# Recognition of a MepB domain protein by a helical minibinder

A tryptophan lies among loops and strands on the surface of the MepB domain containing protein from Bradymonas sediminis. Together with a phenylalanine, it offers a nonpolar patch in a site otherwise rich in lysine, arginine and glutamate. A minibinder of 92 residues is modelled against this surface. All structures and binding effects described here come from calculation, and none has been measured experimentally.

Target sequence: MRESGVSELEVEAESREYSAARFECFGKKCLFRQAKTTPRKAGQFVTIWKRVEPEAPIAPFDIADPVDIVVVAVQDAENRGYFVFGKALLARKRVFSNGAKEGKRAMRVYAPWVEVTSAQARRTQAWQGACFVSVPVVGDAQYLAELFYAPSV

Starting binder sequence: QDFDEEYEISQKELVEIIDKNLKENGDDFNNILKDRELKDFLEEQFKIGGGPDTKVRVTLDDLLQLLDFYEFKYNVDLDLIQFKNFFFDIIQ

Here is the predicted structure of the unmutated complex.
């Protein structure tokens, strides 16, 4: 199955150790980040910040920014997949800033294959899981397009 | 535990909490200050400014995110269980 509508990746000058990049997919402006495992903790860690100019302090992304979707790649030895997070959802979850509600500069993601034990991690895994696509992709091109065109809110 | 509950501590206390955990793992708070991304993360996440006695609001989630970023940046394994216990002992 071919992914149509995906532009070439534009590698960002900062955060290269997270494979940070920008691209367009299905007419949406996307950020790309690679999450990483940290030892002895469930899930994976990913940074998601911006600088308005090279010397500016880091800041959360904002719902008003020209970023529609954040794609977070996750993998372990046996599994691979992507979260496709829409900005409205990320703002509601206080990851993106919205008005006076300041967002975050990083988050932990929990792929569906991850066993989580705390109530907070389970709630987080649940809402993130609605945005998840496994590799190889299970489902058809319609499902993938819907994640980008009408992301979960 | 409510990882989003806010606690008010001094900047001196914040540095001491972080540095103690790093030193128990053979590391040093200066490793945060040497790296622009970690330094920015520390300073912006916790609104650093005004001097060591200035109070800041912290959550456990914010502190764990900084330590997660440190582990990622330096490819090390910090004892975050001991960190959580020490944090709650200090804020009592």
């Amino acid at each position: 199955m071919r992914e149509s509508g995906v532009s070439e990746l534009e590698v960002e000058a900062e955060s290269r150790e997270y494979s940070a990049a920008r691209f367009e997919c299905f007419g949406k402006k996307c950020l790309f980040r690679q999450a990483k495992t940290t030892p002895r903790k469930a899930g994976q860690f990913v940074t998601i910040w911006k600088r308005v100019e090279p010397e500016a302090p880091i800041a959360p992304f904002d719902i008003a920014d020209p970023v529609d979707i954040v794609v977070v790649a996750v993998q372990d030895a046996e599994n691979r997949g992507y979260f496709v997070f829409g900005k409205a959802l990320l703002a509601r979850k206080r990851v993106f800033s919205n008005g006076a509600k300041e967002g975050k500069r990083a988050m932990r993601v929990y792929a569906p294959w991850v066993e989580v034990t705390s109530a907070q991690a389970r709630r987080t895994q649940a809402w993130q899981g609605a945005c998840f696509v496994s590799v190889p992709v299970v489902g058809d091109a319609q499902y993938l397009a819907e994640l980008f065109y009408a992301p979960s809110v | 535990q409510d990882f989003d509950e806010e606690y008010e501590i001094s900047q001196k206390e914040l540095v001491e909490i972080i540095d103690k955990n790093l030193k128990e793992n053979g590391d040093d708070f200066n490793n945060i200050l040497k790296d622009r991304e970690l330094k920015d993360f520390l300073e912006e996440q916790f609104k650093i400014g005004g001097g060591p006695d200035t109070k800041v609001r912290v959550t456990l989630d914010d502190l764990l995110q900084l330590l997660d970023f440190y582990e990622f940046k330096y490819n090390v394994d910090l004892d975050l269980i001991q960190f959580k216990n020490f944090f709650f002992d200090i804020i009592q």

Edits always refer to the binder, and each design is built on the best one so far, called the working design.

## Helix 4 and its surroundings

The first design carries p.Gln65Asn, in helix 4, where glutamine forms a hydrogen bond with the backbone of target Ala106. The edit is predicted to be tolerated, without benefit, and the starting binder remains the working design. Asparagine makes the same bond with one methylene fewer, which suggests that either amide can reach this partner.

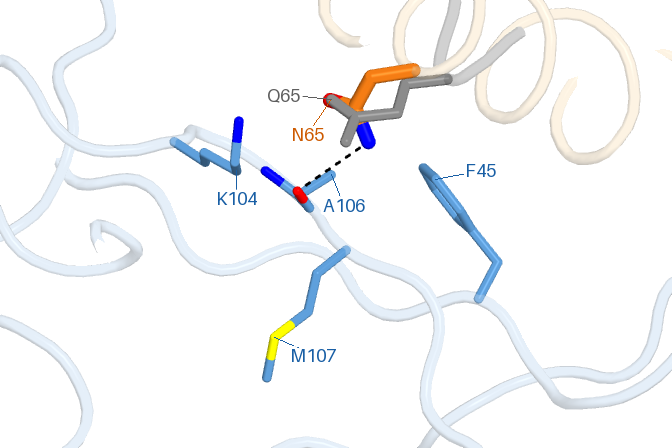
The p.Gln65Asn edit, with the old side chain in gray, the new one in orange, and target Phe45, Lys104, Ala106 and Met107 in blue. Each close-up shows one of several predicted models, with close polar atoms joined by dashes; some don't hold up in repeat predictions, and the text doesn't count them.

In p.Asp40Phe + p.Phe72Asn + p.Leu78Phe, the original Asp40 pairs with target Arg51 and rests on Ile58, Phe72 lies against target Tyr18 and Lys36, and the Leu78 backbone bonds to target Arg40. The calculation disfavors this design, and it is dropped. No reliable bound arrangement emerges, so contacts cannot show which edit is responsible.

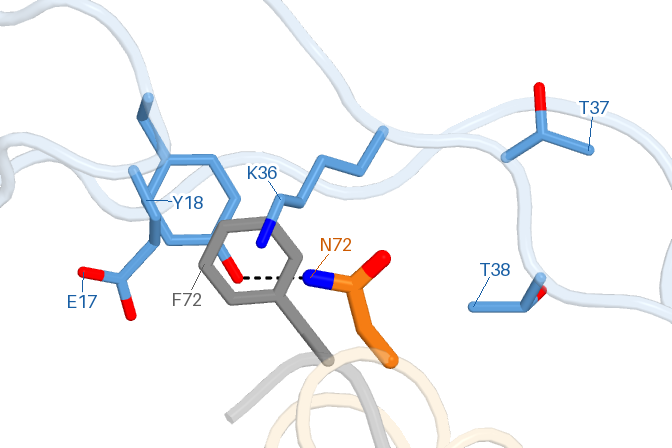
The p.Phe72Asn edit beside target Glu17, Tyr18, Lys36, Thr37 and Thr38.

The single edit p.Phe72Trp enlarges the helix 4 ring that meets target Tyr18 and Lys36. By the score it is level with the working design, which stays unchanged. The indole keeps both partners and also touches target Glu17. There appears to be room for a larger ring, but little reward for it.

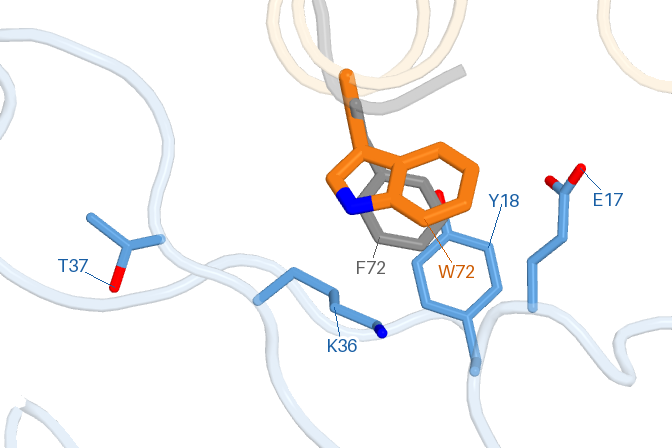
The p.Phe72Trp edit with target Glu17, Tyr18, Lys36 and Thr37.

In the loop after helix 4, p.Asp77Tyr replaces a residue that leans on target Pro39 and forms a salt bridge with Arg40. The calculation is indifferent, and aspartate stays. Tyrosine lies against target Arg40, while binder Glu71 gains a salt bridge to target Lys41; these contacts may offset the lost ion pair.

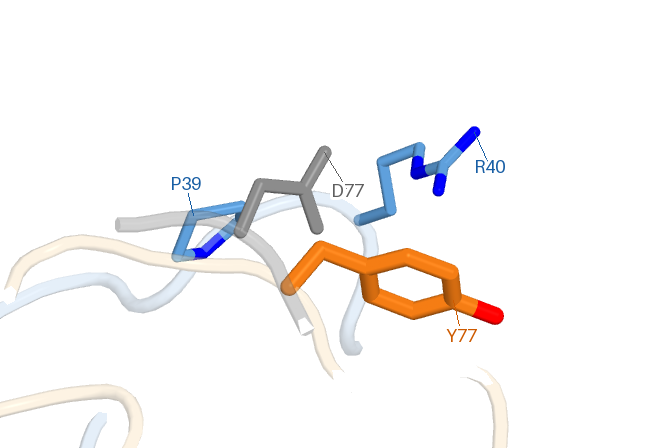
The p.Asp77Tyr edit next to target Pro39 and Arg40.

## The aromatic patch

The edit p.Phe69Leu alters the helix 4 residue that sits on target Phe45, Thr47 and Trp49. It is predicted to stabilize the complex and enters the working design. Leucine keeps both aromatic partners and gives up Thr47. Helix 3 adjusts as well: binder Gln45 gains a hydrogen bond to target Arg105 and binder Asp40 reaches target Pro57, while binder Phe41 leaves target Trp49 and Ala106. A smaller hydrophobic side chain may let the two helices settle more comfortably while still covering the patch.

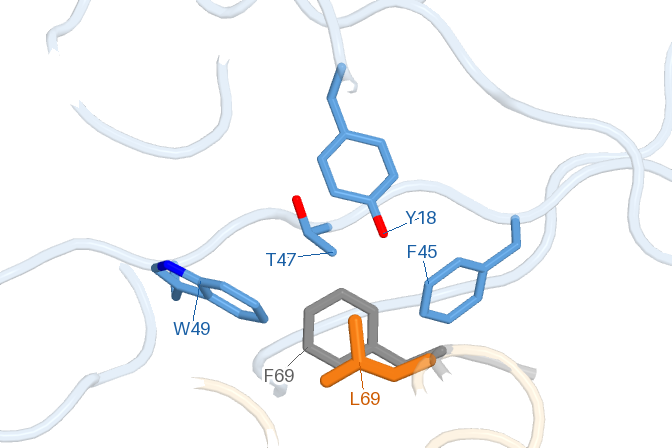
The p.Phe69Leu edit among target Tyr18, Phe45, Thr47 and Trp49.

Next comes p.Glu37Lys + p.Asp40Tyr + p.Phe72Met. Binder Glu37 touches target Trp49 near the like charges of Glu14 and Glu17; Asp40 engages target Arg51, Pro57 and Ile58; and Phe72 now contacts target Glu17, Tyr18 and Lys36. The design is far inferior by the score and is discarded, with no dependable placement on the target. Removing two acids and adding a lysine near target Arg51 could be costly, but the edits are not tested separately.

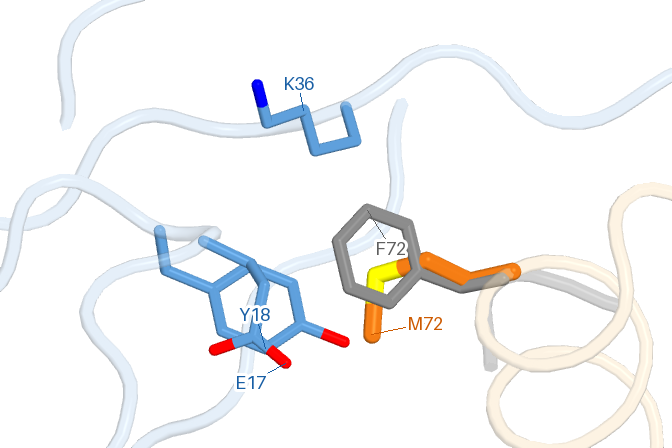
The p.Phe72Met edit, overlaid on the earlier design's pose, with target Glu17, Tyr18 and Lys36.

## The charged rim and outlying contacts

With p.Asp68Lys, the charge is reversed at a helix 4 residue that bridges target Lys41 and Arg108 and touches Phe45. This is predicted to destabilize the complex, so aspartate is retained. Lysine still reaches Phe45, but both salt bridges disappear and its positive charge lies near Arg108. Binder Gln65 also loses its bond to target Ala106. The likely cause is the loss of a complementary charge between two basic target residues.

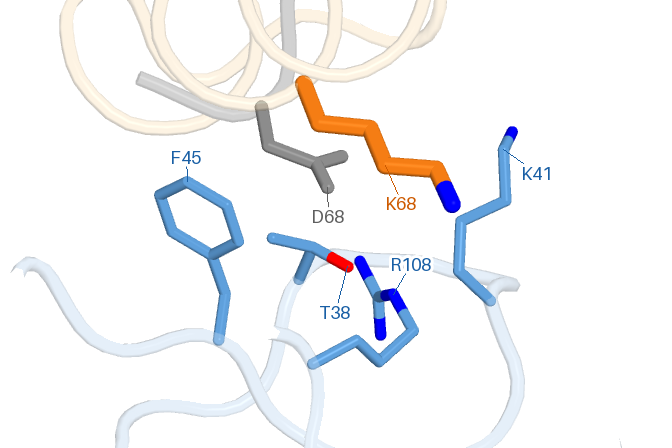
The p.Asp68Lys edit with target Thr38, Lys41, Phe45 and Arg108.

Near the binder's amino terminus, p.Phe3Tyr adds a hydroxyl to a ring resting on target Gln120. The predicted effect is neutral, and the edit is not kept. Tyrosine preserves the contact and adds a backbone hydrogen bond with Gln120, perhaps worth little at an edge where water can compete.

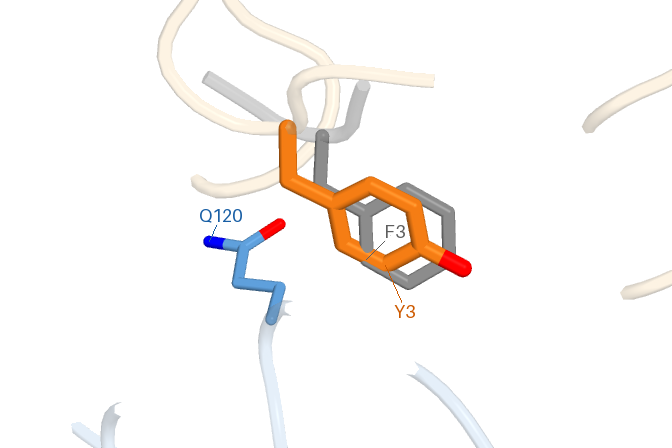
The p.Phe3Tyr edit beside target Gln120.

The design p.Glu44Asp + p.Asp62Tyr + p.Asp68Tyr alters three acids: Glu44 touches target Pro57, Asp62 pairs with target Lys104, and Asp68 pairs with target Lys41 and Arg108. It is inferior by the score and is set aside. Asp44 adds hydrogen bonds with target Ile58 and Arg105, Tyr62 bonds to the backbone of target Glu102, and Tyr68 lies against target Phe45 and Arg108. These contacts apparently fail to repay the salt bridges lost at positions 62 and 68.

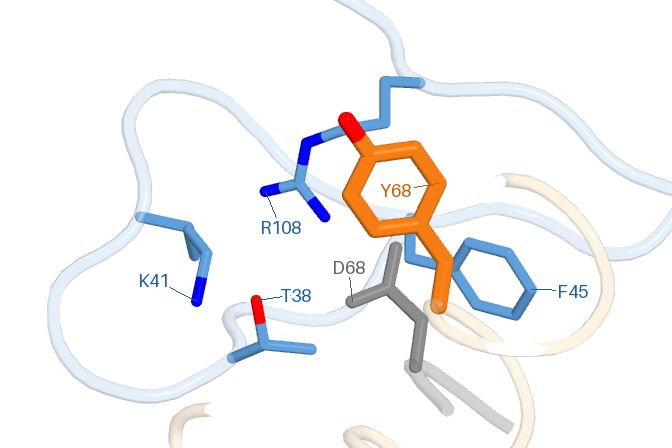
The p.Asp68Tyr edit among target Thr38, Lys41, Phe45 and Arg108.

In p.Asp68Tyr + p.Phe72Asp + p.Asp77Ile, the same bridging aspartate is replaced along with the ring on target Glu17, Tyr18 and Lys36 and the loop acid paired with target Arg40. The combination is predicted to be damaging and is not adopted. Tyr68 touches target Lys41, Phe45 and Arg108 without offering a countercharge. Asp72 pairs with target Lys36 but approaches the like charge of Glu17, and Ile77 keeps only target Pro39. Poorer charge matching overall is a plausible explanation.

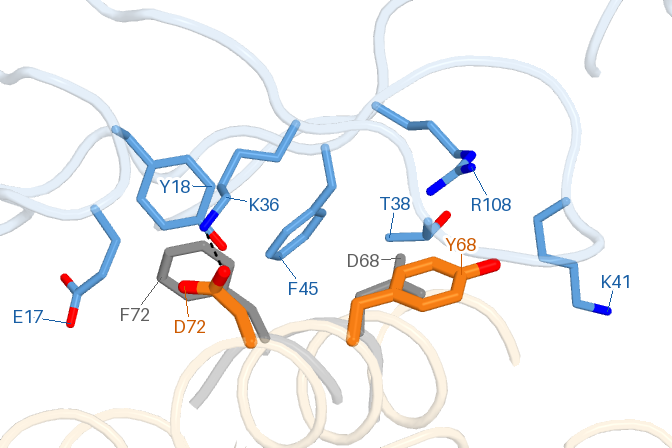
The p.Asp68Tyr + p.Phe72Asp edits with target Glu17, Tyr18, Lys36, Lys41, Phe45 and Arg108.

The edits p.Glu44Met + p.Asp68Lys + p.Leu78Phe affect, respectively, a contact with target Pro57, the bridges to target Lys41 and Arg108, and a loop residue that now has no consistent partner. The calculation strongly disfavors the design, and it is abandoned. Its bound geometry is too uncertain to interpret, although the lysine at 68, already unfavorable alone, probably contributes.

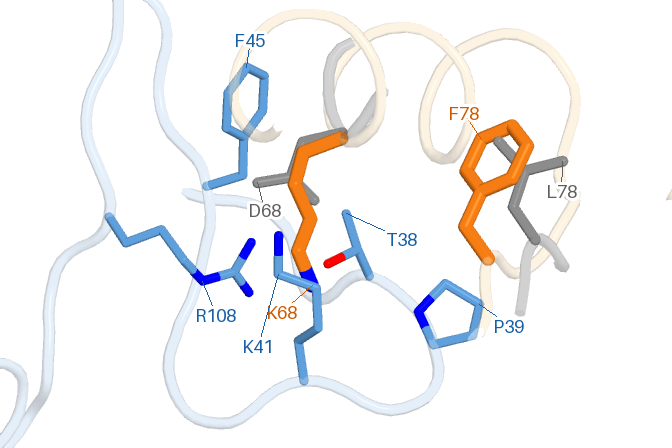
The p.Asp68Lys + p.Leu78Phe edits, superimposed on the earlier design's pose, with target Thr38, Pro39, Lys41, Phe45 and Arg108.

One helical turn beyond Asp68, p.Glu71Arg replaces a glutamate that only grazes target Thr38. The result is inferior by the score, and glutamate stays. Arginine makes fuller contact, lying along target Thr38 and Pro39 and bonding to the Pro39 backbone, but it brings positive charge close to target Arg108. Repulsion seems to outweigh the added packing.

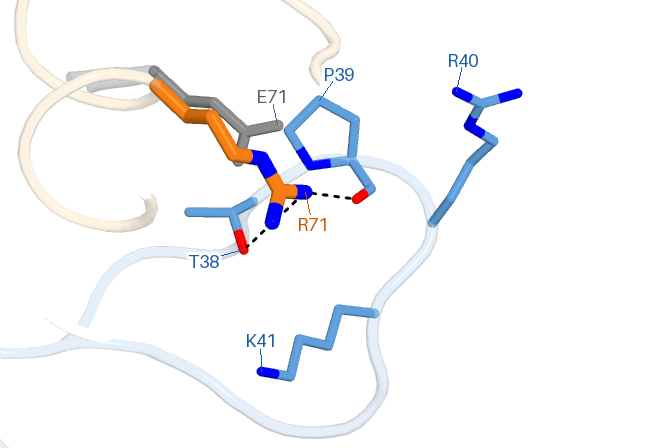
The p.Glu71Arg edit alongside target Thr38, Pro39, Arg40 and Lys41.

Farther along helix 4, p.Lys73His changes the salt bridge partner of target Glu17. It is predicted to be tolerated, with no gain, and the working design keeps lysine. Histidine scarcely reaches Glu17, which suggests that the original ion pair contributes little.

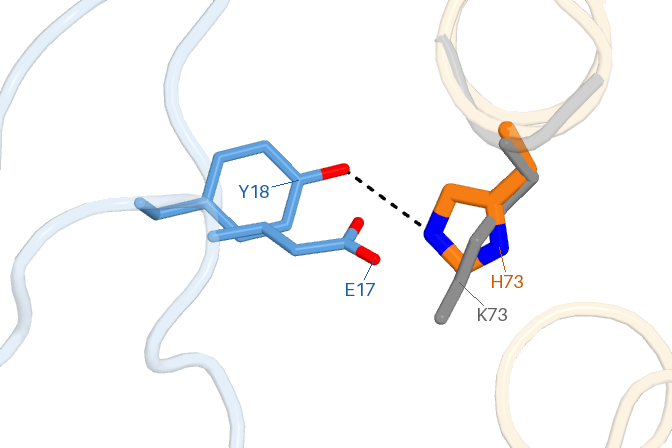
The p.Lys73His edit near target Glu17 and Tyr18.

## The joint face of helices 3 and 4

The design p.Glu37Asp + p.Glu44Tyr + p.Phe72Gln spans both helices. Beforehand, Glu37 touches target Trp49 close to Glu14 and Glu17, Glu44 meets target Pro57, and Phe72 covers target Glu17, Tyr18 and Lys36. This design is far superior by the score, and all three edits pass into the working design.

Asp37 keeps target Trp49, gains a salt bridge with Arg51 and is no longer close to Glu17, though Glu14 remains nearby. Tyr44 rests on target Pro57, a common pairing of aromatic and proline rings. Gln72 touches target Lys36 and Thr38 and bonds to the Thr37 backbone. Better charge placement, ring packing and the new hydrogen bond may all help, but their shares cannot be separated.

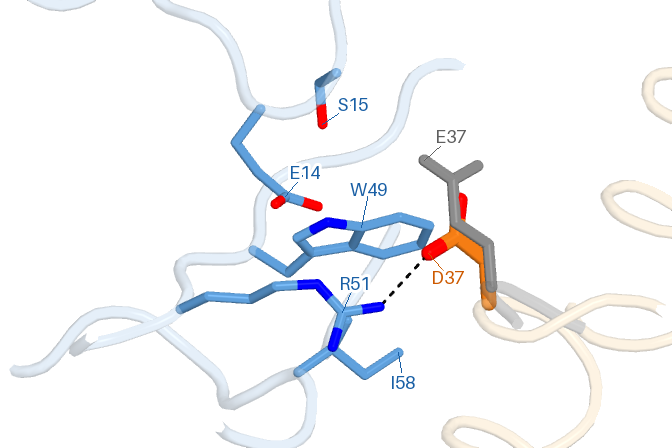
The p.Glu37Asp edit with target Glu14, Ser15, Trp49, Arg51 and Ile58.

In p.Asp40Asn + p.Leu69Asn + p.Glu71Pro, the outgoing Asp40 engages target Arg51, Pro57 and Ile58, Leu69 covers target Phe45 and Trp49, and Glu71 brushes target Thr38, Pro39 and Lys41. The edits are predicted to destabilize the complex severely, and none is kept. No trustworthy pose is available to explain this. On general grounds, asparagine is a poor cover for a nonpolar patch, and proline may distort helix 4.

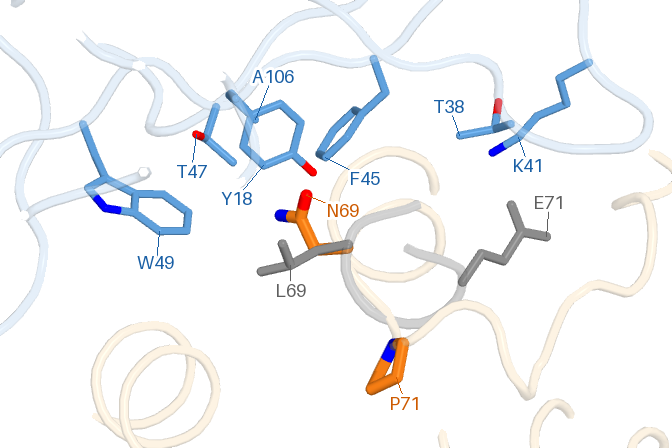
The p.Leu69Asn + p.Glu71Pro edits, placed on the earlier design's pose, with target Thr38, Lys41, Phe45, Thr47 and Trp49.

The design p.Gln45Asp + p.Lys73Glu + p.Asp79Leu replaces a glutamine hydrogen-bonded to target Arg105 and two residues in glancing contact with target Glu17 and Arg40, respectively. It is predicted to be highly damaging and is discarded. The binder cannot be placed with confidence, so the cause remains open. Aspartate may be too short to keep the Arg105 bond, and Glu73 may repel target Glu17.

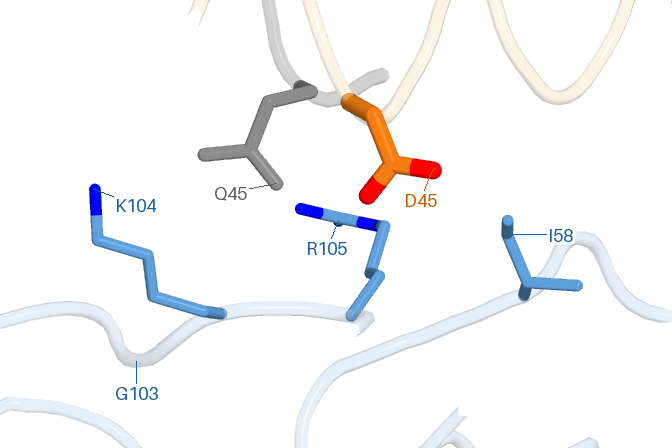
The p.Gln45Asp edit, overlaid on the earlier design's pose, with target Ile58, Gly103, Lys104 and Arg105.

The edit p.Gln65Asn now returns, in a working design whose Gln65 both touches target Ala106 and bonds to its backbone. The calculation favors it, and it is carried forward. Asparagine retains those interactions and adds contact with target Phe45, which binder Gln72 now reaches too. Since the same edit is neutral in the starting binder, its value appears to depend on the intervening edits, perhaps on the smaller neighbors at 69 and 72.

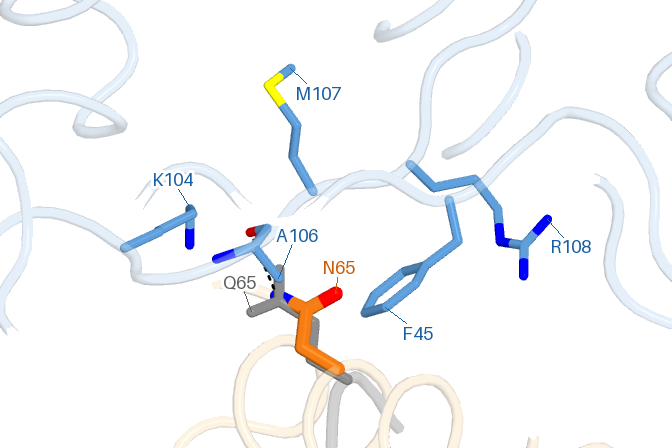
The p.Gln65Asn edit among target Phe45, Lys104, Ala106, Met107 and Arg108.

In helix 3, p.Asp40Ser shortens a residue that pairs with target Arg51, touches Pro57 and Ile58, and bonds to the Ile58 backbone. The score is essentially unchanged, and aspartate remains. Serine gives up the salt bridge and Pro57 but keeps both interactions with Ile58. The charge seems dispensable here, possibly because binder Asp37 also pairs with target Arg51.

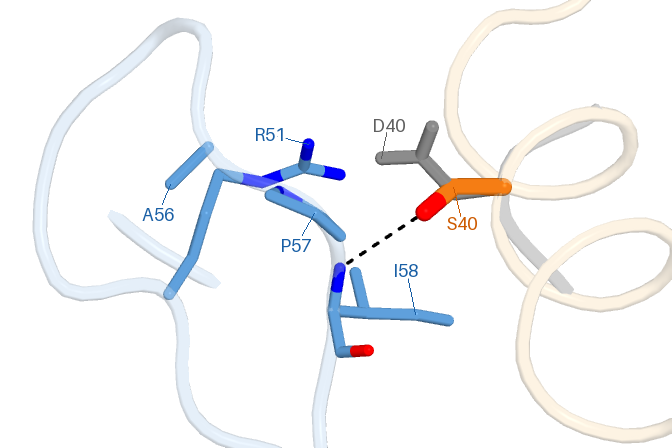
The p.Asp40Ser edit beside target Arg51, Ala56, Pro57 and Ile58.

## The interface as a whole

The best design overall is p.Glu37Asp + p.Glu44Tyr + p.Gln65Asn + p.Phe69Leu + p.Phe72Gln. It is far superior to the starting binder by the score, and its interface is predicted with confidence.

Final binder sequence: QDFDEEYEISQKELVEIIDKNLKENGDDFNNILKDRDLKDFLEYQFKIGGGPDTKVRVTLDDLLNLLDLYEQKYNVDLDLIQFKNFFFDIIQ

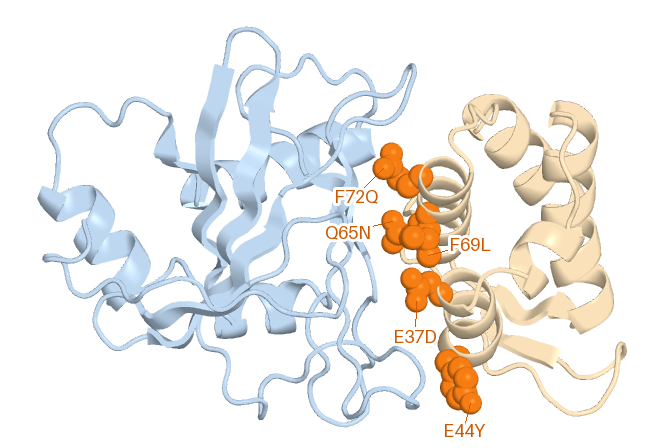
The whole final complex, with the target in pale blue, the binder in pale orange, and side chains that differ from the start as orange spheres.

On binder helix 4, the predictions favor a modest hydrophobic side chain flanked by well-placed polar groups. Leucine at 69 covers target Phe45 and Trp49, an acid at 68 bridges target Lys41 and Arg108, and the amides of Asn65 and Gln72 bond to the target backbone at Ala106 and Thr37. On helix 3, they favor a short acid at 37 near target Arg51 and tyrosine at 44 on target Pro57, although these two and Gln72 are supported only as a set. Binder Phe41 and Gln45 also meet target Arg105, but neither is tested alone.

The calculation is more permissive at binder positions 3, 40, 73 and 77, where the single edits tried change little. It disfavors positive charge at 68 or 71, near target Arg108. It also disfavors the combinations that put tyrosine at 68, an aromatic ring at 40, asparagine at 69 with proline at 71, or acids at 45 and 73. Added contacts alone do not bring stronger predicted binding; the predictions favor side chains whose size and charge suit their immediate neighbors on the target.